# Fitting a minibinder to an ImmA/IrrE family metallo-endopeptidase

How can a small protein cover a greasy surface without stranding the charges around it? This largely helical site on an Arthrobacter ImmA/IrrE family metallo-endopeptidase mixes leucine, methionine and phenylalanine with acidic side chains, and a 72-residue minibinder must accommodate both kinds. All structures and binding effects here are computed, not measured.

Target: MKLDKIAADLGVSVREGPVPTGWWGAYDWRDHSITLVPGLAPIQYKHVFAHELGHAFYRHVGTSHRMEEQASIWAAHQLIDTPAFLEAAFGADTHIGIAAILEVMPADVETYLGSMDDRIFEQLMEVMSTIKSC

Starting binder: SELNRFLLSLIKLFMRRNEITGRSTEEPLEYLEKMGIEVIGEEDGDYIFRMPELTDEQIEEILDFLREMLRR

This is the structural model for those sequences.
Amino acid sequence: MKLDKIAADLGVSVREGPVPTGWWGAYDWRDHSITLVPGLAPIQYKHVFAHELGHAFYRHVGTSHRMEEQASIWAAHQLIDTPAFLEAAFGADTHIGIAAILEVMPADVETYLGSMDDRIFEQLMEVMSTIKSC
Amino acid sequence: SELNRFLLSLIKLFMRRNEITGRSTEEPLEYLEKMGIEVIGEEDGDYIFRMPELTDEQIEEILDFLREMLRR
Repeated sequence: MKLDKIAADLGVSVREGPVPTGWWGAYDWRDHSITLVPGLAPIQYKHVFAHELGHAFYRHVGTSHRMEEQASIWAAHQLIDTPAFLEAAFGADTHIGIAAILEVMPADVETYLGSMDDRIFEQLMEVMSTIKSC
Repeated sequence: SELNRFLLSLIKLFMRRNEITGRSTEEPLEYLEKMGIEVIGEEDGDYIFRMPELTDEQIEEILDFLREMLRR
């Protein structure tokens, strides 16, 4: 899986185990490790793992709203690639429908939407103009 | 039609992105109402629109408006 390769490249260790109440995963900067709760569904697992990898990528120390936001944006862009998003937008008319096609959580699509370059949105409009011409 | 369905998807994504990024939703909604695209509800943070039968020219006009709004 792509995320496992990223973890190896970052030198971050990954295990399953308990995390603070209300969390599904945690990054510990002290030993550069990620802990994920056991029993996550595949889509939830990807979501949580990618988020914690975002903390590892940035080497975040402690917690803050800004750091959580950075990790979420990084994760969404690892889970969603632009060509796949553009194709999914043809097949669905809601972010929930797009998430189903991409096999990610709806929150990942929302984060992707809010953080993507305006030029990517312009690509969707250009595709529409091309279809109209045909 | 396929074209109207894709335009609807694009409009919904545009509105959703504006909400997420704190951009105006009021101005594009007012424009869409003038074009006959009526808001009839809201579900899971997405607008539900009543889409009229649009000509190719009307579709292009709407796309031009959305492009202009993106560039602000």

Each mutant is made from, and compared with, the incumbent, the best design so far. Substitutions are always in the binder.

## 1. K12R and D44S

Binder K12 rests against target D93, and loop residue D44 against target I96. Does this mutant bind more tightly or more loosely?

Prediction: Neither; it binds about as well, so the incumbent stays. R12 only grazes target D93, and S44 brushes target H95. Neither original contact seems to contribute much.

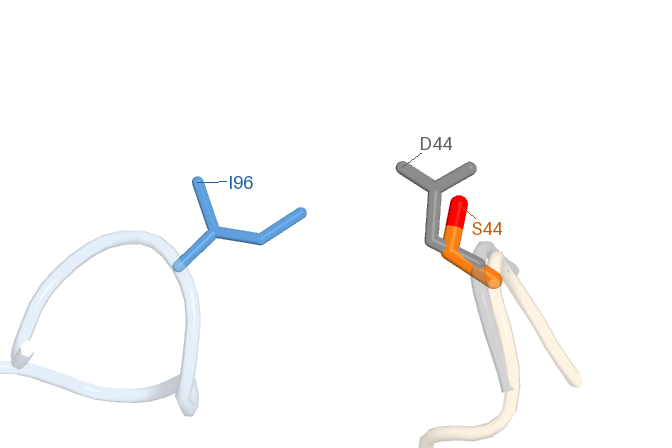
D44S near target I96, with the old side chain gray, the new one orange and target residues blue. Only one of the repeated predictions is pictured each time, with dashes for its possible hydrogen bonds; some don't hold up in repeat predictions, and the text doesn't count them.

## 2. F14A and D46P

Binder F14, in helix 1, meets target F121, while D46, in strand 2, hydrogen-bonds to target H95. What is the effect on binding?

Prediction: Strongly unfavourable, with no reliable placement on the target. Alanine removes an aromatic contact and proline can disrupt a strand; either could be responsible.

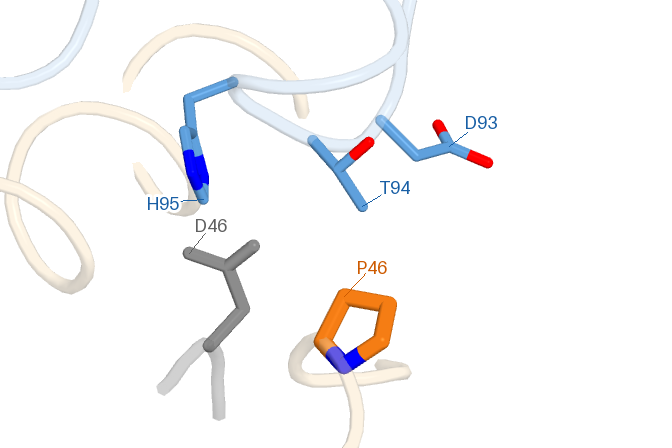
D46P near target D93, T94 and H95.

## 3. L3W, K12H, R16T and R17L

Binder L3 touches target M128, I131 and K132, K12 touches target D93, and R16 pairs with target E110. Binder R17 forms a salt bridge with target D118, hydrogen-bonds to the L113 and M116 backbone, and lies against L113 and F121. Should we expect improvement?

Prediction: No, expect a steep decline and no dependable complex. Losing both arginines beside acidic partners is a plausible cause, though four simultaneous changes prevent assigning blame.

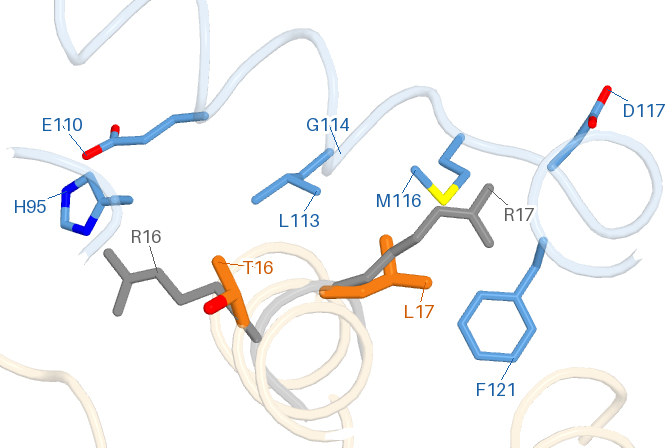
R17L and R16T near target E110, L113, M116 and F121.

## 4. F6D, R16K, L70I and R71S

Binder F6 contacts target F90 and M128, and L70 contacts target F121, E122 and M125. Binder R16 and R71 pair with target E110 and E122, respectively. Is this bad news for binding?

Prediction: No, it is neutral news, and the incumbent stays. The binder docks differently, however: D6 meets target M116, I120 and the D117 backbone, I70 meets target V127, and K16 and S71 lack steady partners. The tie therefore says little about tolerance in the original arrangement.

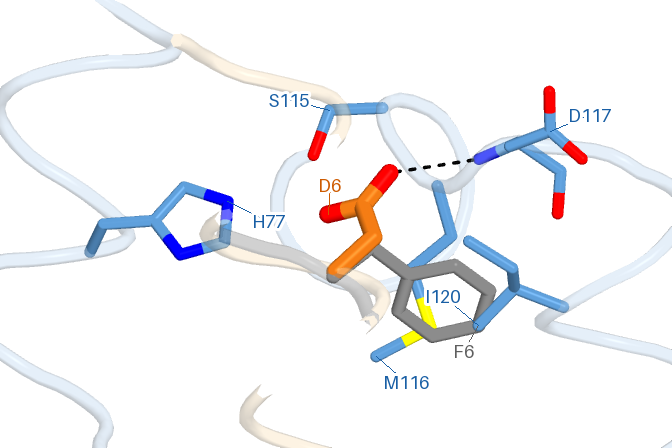
F6D near target M116, D117 and I120, with the two binders superimposed.

## 5. S9Y and R17Y

Binder S9 skims target A89, A92 and D93; R17 engages target D118 and the nearby backbone. Is binding tighter or looser?

Prediction: Far looser, with no well-defined binding position. Tyrosine cannot reproduce arginine's salt bridge, and a ring at position 9 may also crowd the target.

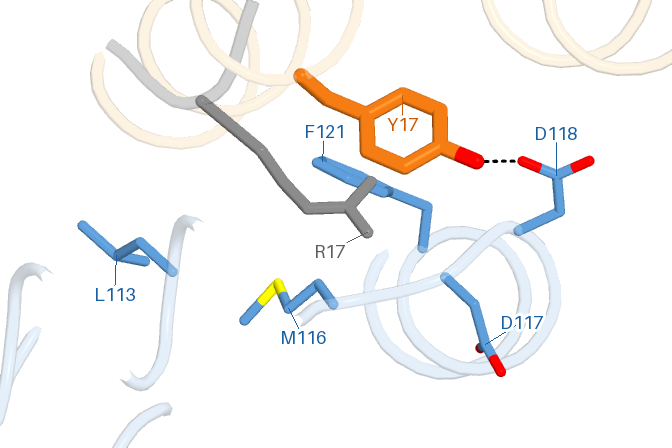
R17Y near target L113, M116, D118 and F121.

## 6. L3M and L66E

Binder L3 sits against target M128, I131 and K132, and L66, in helix 3, against target M125. How is binding affected?

Prediction: Very unfavourably; no trustworthy complex emerges. Methionine is a mild change, so the likelier culprit is glutamate, which brings charge to a nonpolar contact.

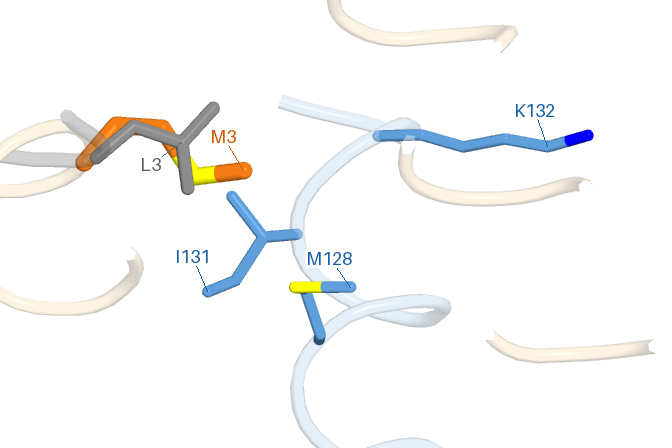
L3M near target M128, I131 and K132.

## 7. R23K and L70F

Binder loop residue R23 pairs with target D118, and L70 touches target F121, E122 and M125. Should the binder improve?

Prediction: No, expect a decline. K23 has no steady partner, and F70 lies against target D117, D118 and F121. Binder R17 also loses target D118 and F121, while L66 loses target M125. Disruption around target D118 may outweigh gains elsewhere, such as binder R67 pairing with target E122.

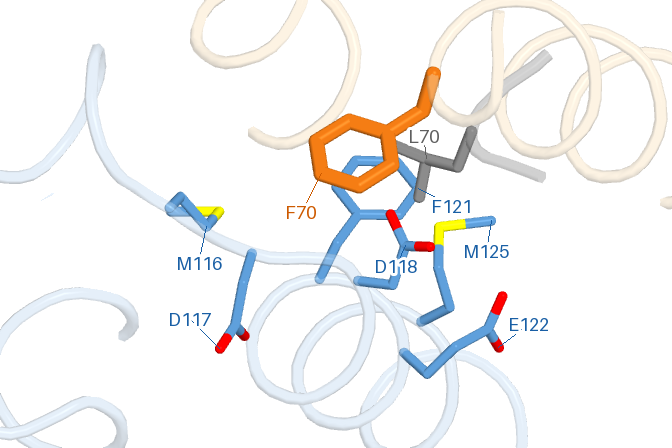
L70F near target D117, D118, F121 and M125.

## 8. L66M and R71T

Binder L66 touches target M125, and R71 pairs with target E122. Is this bad news?

Prediction: No, binding holds about level, and the incumbent remains. M66 preserves the nonpolar contact, while T71 gives up the salt bridge. That bridge appears dispensable, perhaps because exposed charges are already well solvated.

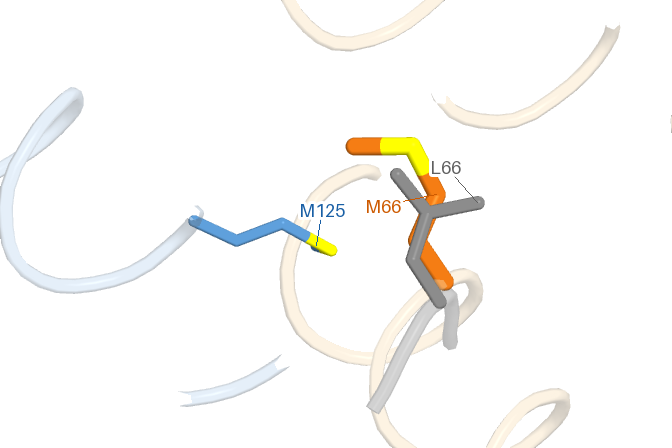
L66M beside target M125.

## 9. I20E and D46S

Binder I20, in helix 1, leans on target E110, and D46 hydrogen-bonds to target H95. Does binding tighten or loosen?

Prediction: It loosens greatly, leaving the placement uncertain. E20 would face another carboxylate, suggesting repulsion, while the shorter S46 may not reach the histidine.

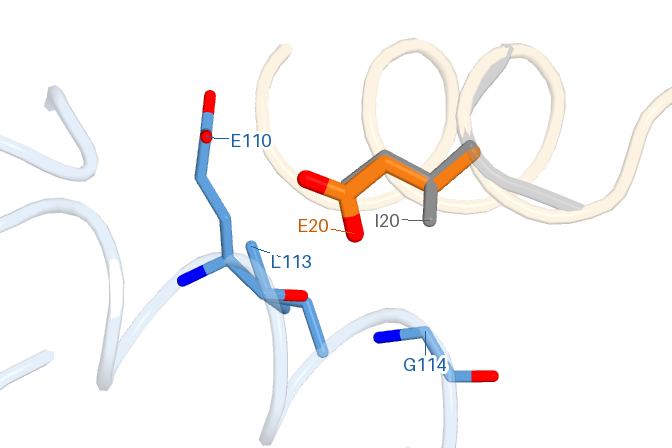
I20E near target E110, L113 and G114, with the mutant overlaid on the incumbent.

## 10. I20K and I59D

Binder I20 contacts target E110, while I59, in helix 3, just reaches target K132. What is the effect?

Prediction: Strongly unfavourable, without a credible docked structure. Both new charges look complementary to the target, but position 20 may need nonpolar surface, or D59 may destabilise the binder's fold.

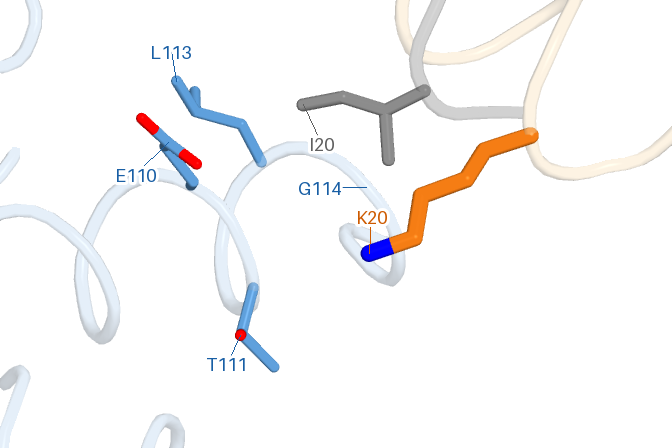
I20K near target E110, T111, L113 and G114.

## 11. F6Y and L70T

Binder F6 meets target F90 and M128; L70 meets target F121, E122 and M125. Should we expect improvement?

Prediction: No, expect no meaningful change, so the incumbent stands. Y6 keeps its partners and adds target I131, which binder L3 loses. T70 touches only target D118, suggesting that leucine's bulk is not essential there.

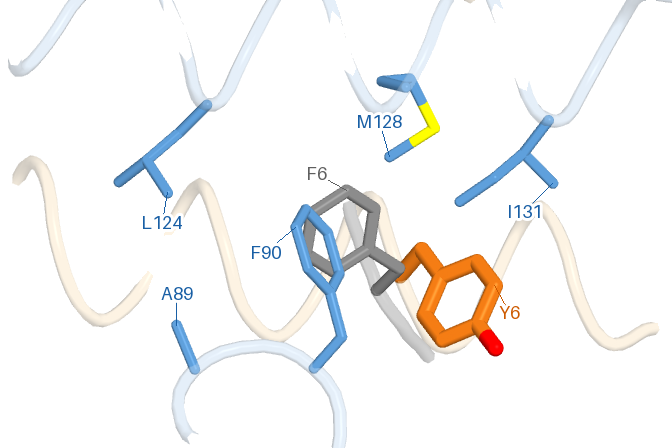
F6Y near target F90, M128 and I131.

## 12. L3W, I20T, T21Q and R23K

Binder L3 touches target M128, I131 and K132. Binder I20 and T21 touch target E110 and G114, respectively, and R23 pairs with target D118. Is this bad news?

Prediction: Yes, binding suffers. W3 loses target M128, T20 shifts to target G114, and Q21 hydrogen-bonds to that glycine's backbone. K23 again lacks a steady partner. Both R23K mutants decline, hinting that arginine's broad, charged tip matters, though neither isolates it.

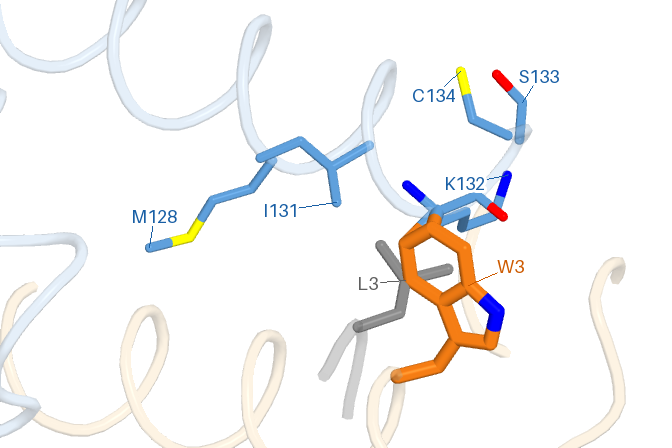
L3W near target M128, I131 and K132.

## 13. L13N and L70M

Binder L13 nestles among target I98, L113 and F121, while L70 touches target F121, E122 and M125. Is binding tighter or looser?

Prediction: Looser. M70 keeps those partners and adds target D118, but N13 loses target I98. Burying a polar amide among hydrophobic side chains is the probable cost.

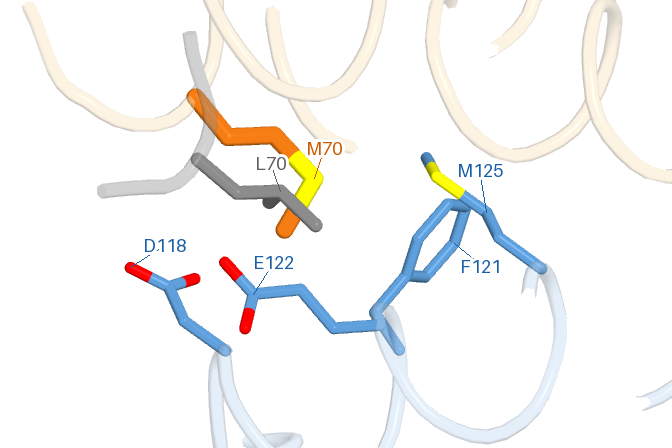
L70M near target D118, F121, E122 and M125.

## 14. F6Q and I20L

Binder F6 lies against target F90 and M128, and I20 against target E110. What happens to binding?

Prediction: It improves greatly, and this mutant becomes the incumbent. Q6 keeps both partners and adds target I131; L20 extends across target E110, L113 and G114. Binder K12 and D46 gain hydrogen bonds to the target backbone, while R67 and R71 lose salt bridges. Helix 1 may seat better, but the credit cannot be divided between the substitutions.

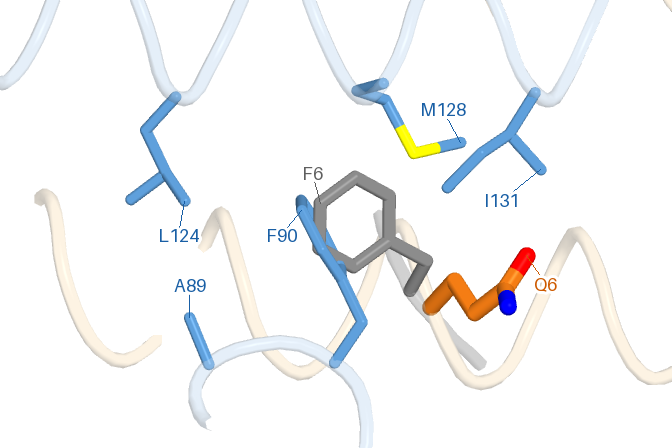
F6Q near target F90, M128 and I131.

## 15. L3I and D46Y

Binder L3 contacts target M128, I131 and K132; D46 hydrogen-bonds to the side chain and backbone of target H95. Should the binder improve?

Prediction: Yes, improvement is expected, giving a new incumbent. I3 keeps the same partners. Y46 rests against target H95 and hydrogen-bonds to target E110, and binder R67 regains target E126. Tyrosine's reach and hydroxyl offer a likely explanation, although L3I may contribute.

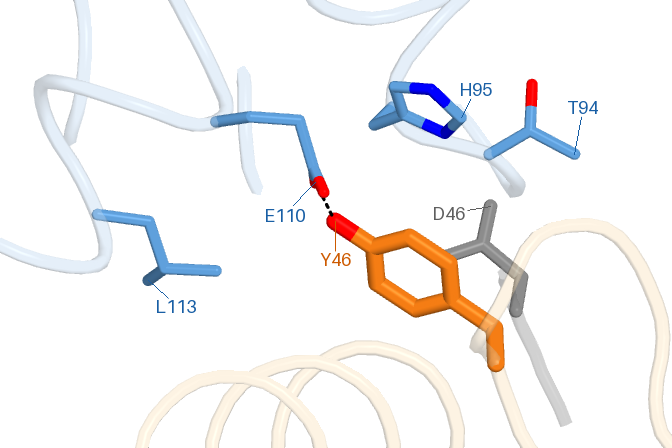
D46Y near target H95, E110 and L113.

## 16. Q6Y, R17H, E60Q and R67I

Binder Q6 touches target F90, M128 and I131, and R17 engages target L113, M116, D118 and F121. Binder E60 pairs with target K132, while R67 contacts target M125, E126 and S129. Is this bad news?

Prediction: Yes, binding suffers badly. Y6 keeps the same partners. H17 hydrogen-bonds to target D118 and the L113 backbone but loses M116. Q60 touches target K132 and hydrogen-bonds to S129, and I67 retains only target M125. The salt bridges from positions 17, 60 and 67 all vanish, probably a cumulative cost.

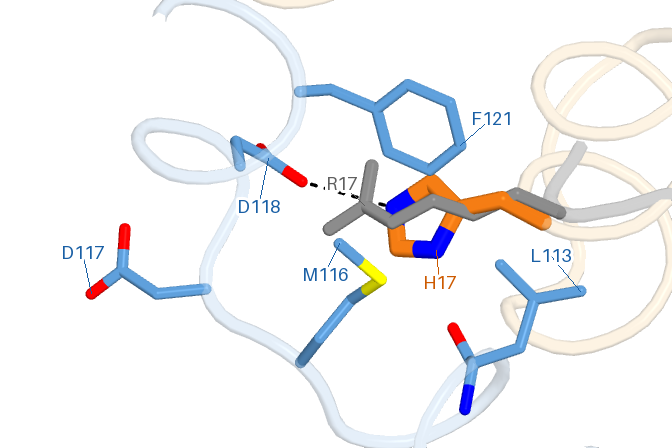
R17H near target L113, M116, D118 and F121.

## 17. S9N and Y47F

Binder S9 now hydrogen-bonds to the backbone of target A89; Y47, in strand 2, has no lasting target contact. Is binding tighter or looser?

Prediction: Neither; it is about the same, and the incumbent stays. N9 hydrogen-bonds to target D93 and the A92 backbone, while F47 remains unengaged. The exchange of polar partners seems roughly even.

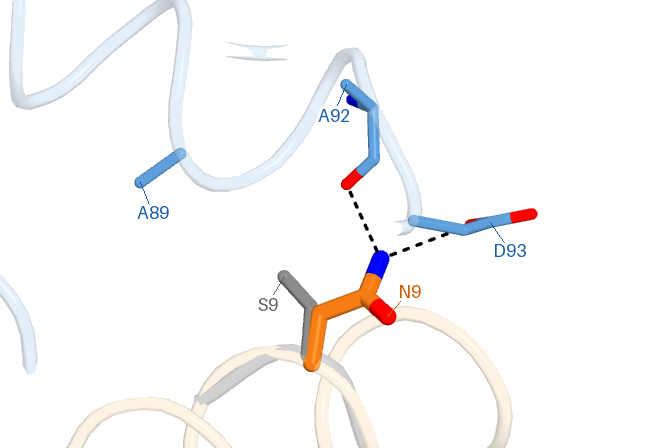
S9N near target A89, A92 and D93.

## 18. L7F, S9N, T21I and L66F

Binder L7 touches target M128, S9 bonds to the target A89 backbone, T21 touches target G114, and L66 only grazes target M125. What is the effect?

Prediction: Favourable; binding improves and this mutant takes over as incumbent. F7 and I21 keep their partners, F66 settles against target M125, and N9 again bonds to target A92 and D93. Binder Q6 trades target M128 and I131 for a hydrogen bond to the F90 backbone. Since S9N brought no gain in mutant 17, the larger nonpolar side chains are the likelier contributors.

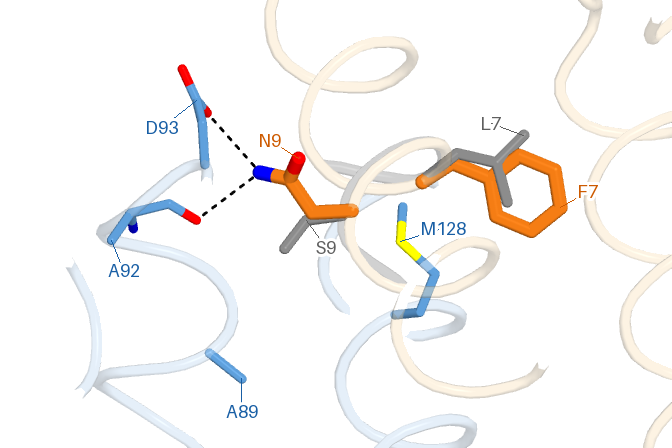
S9N and L7F near target A89, A92, D93 and M128.

## 19. K12Y and R17I

Binder K12 now only brushes target D93, while R17 retains its salt bridge to target D118 and its bonds to the L113 and M116 backbone. Should we expect improvement?

Prediction: No, expect a sharp decline, with no convincing complex. Isoleucine's side chain supplies neither charge nor hydrogen bonds. Every mutant replacing R17 fares far worse, which implicates that residue, although each carries other substitutions.

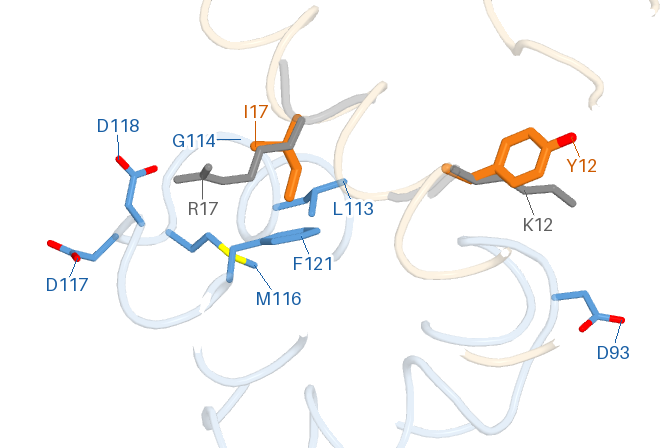
R17I and K12Y near target D93, L113, D118 and F121, with the mutant overlaid on the incumbent.

## What this target wants

Mutant 18 is the best design overall, predicted to bind far better than the start, with a confidently modelled interface. It carries F6Q and I20L, then L3I and D46Y, then L7F, S9N, T21I and L66F.

Final binder: SEINRQFLNLIKLFMRRNELIGRSTEEPLEYLEKMGIEVIGEEDGYYIFRMPELTDEQIEEILDFFREMLRR

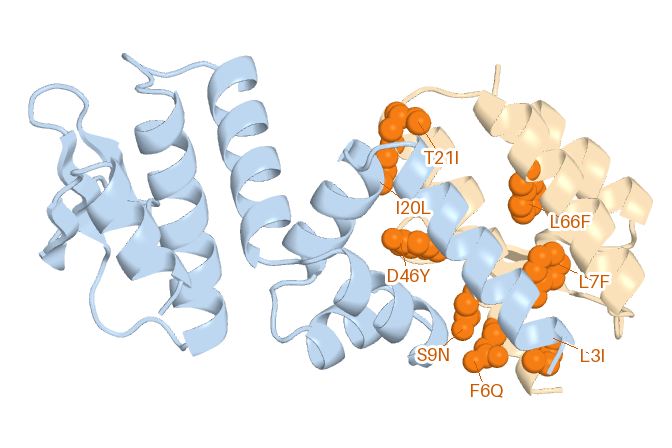
The final complex, with the target pale blue, the binder pale orange and side chains that differ from the start as orange spheres.

The predictions favour a hydrophobic centre. Binder L10, L13 and F14 gather around target F121, while F7, L63 and F66 cover target M125 and M128. Nonpolar I3 meets target I131, and L20 and I21 cover the patch around target G114.

At the rim, they favour precisely placed polar groups, above all binder R17, which engages both target D118 and nearby backbone. Binder R23 shares target D118, R16 and Y46 address target E110, and E60 and R67 pair with target K132 and E126. Binder Q6 and N9 supply amides to the target backbone at F90 and A92. Positions 70 and 71 appear more forgiving.

With the caution that substitutions are never tested alone, the predictions argue against replacing binder R17, swapping R23 for lysine, making position 13 polar, putting proline in strand 2, or placing charge at positions 20, 59 and 66.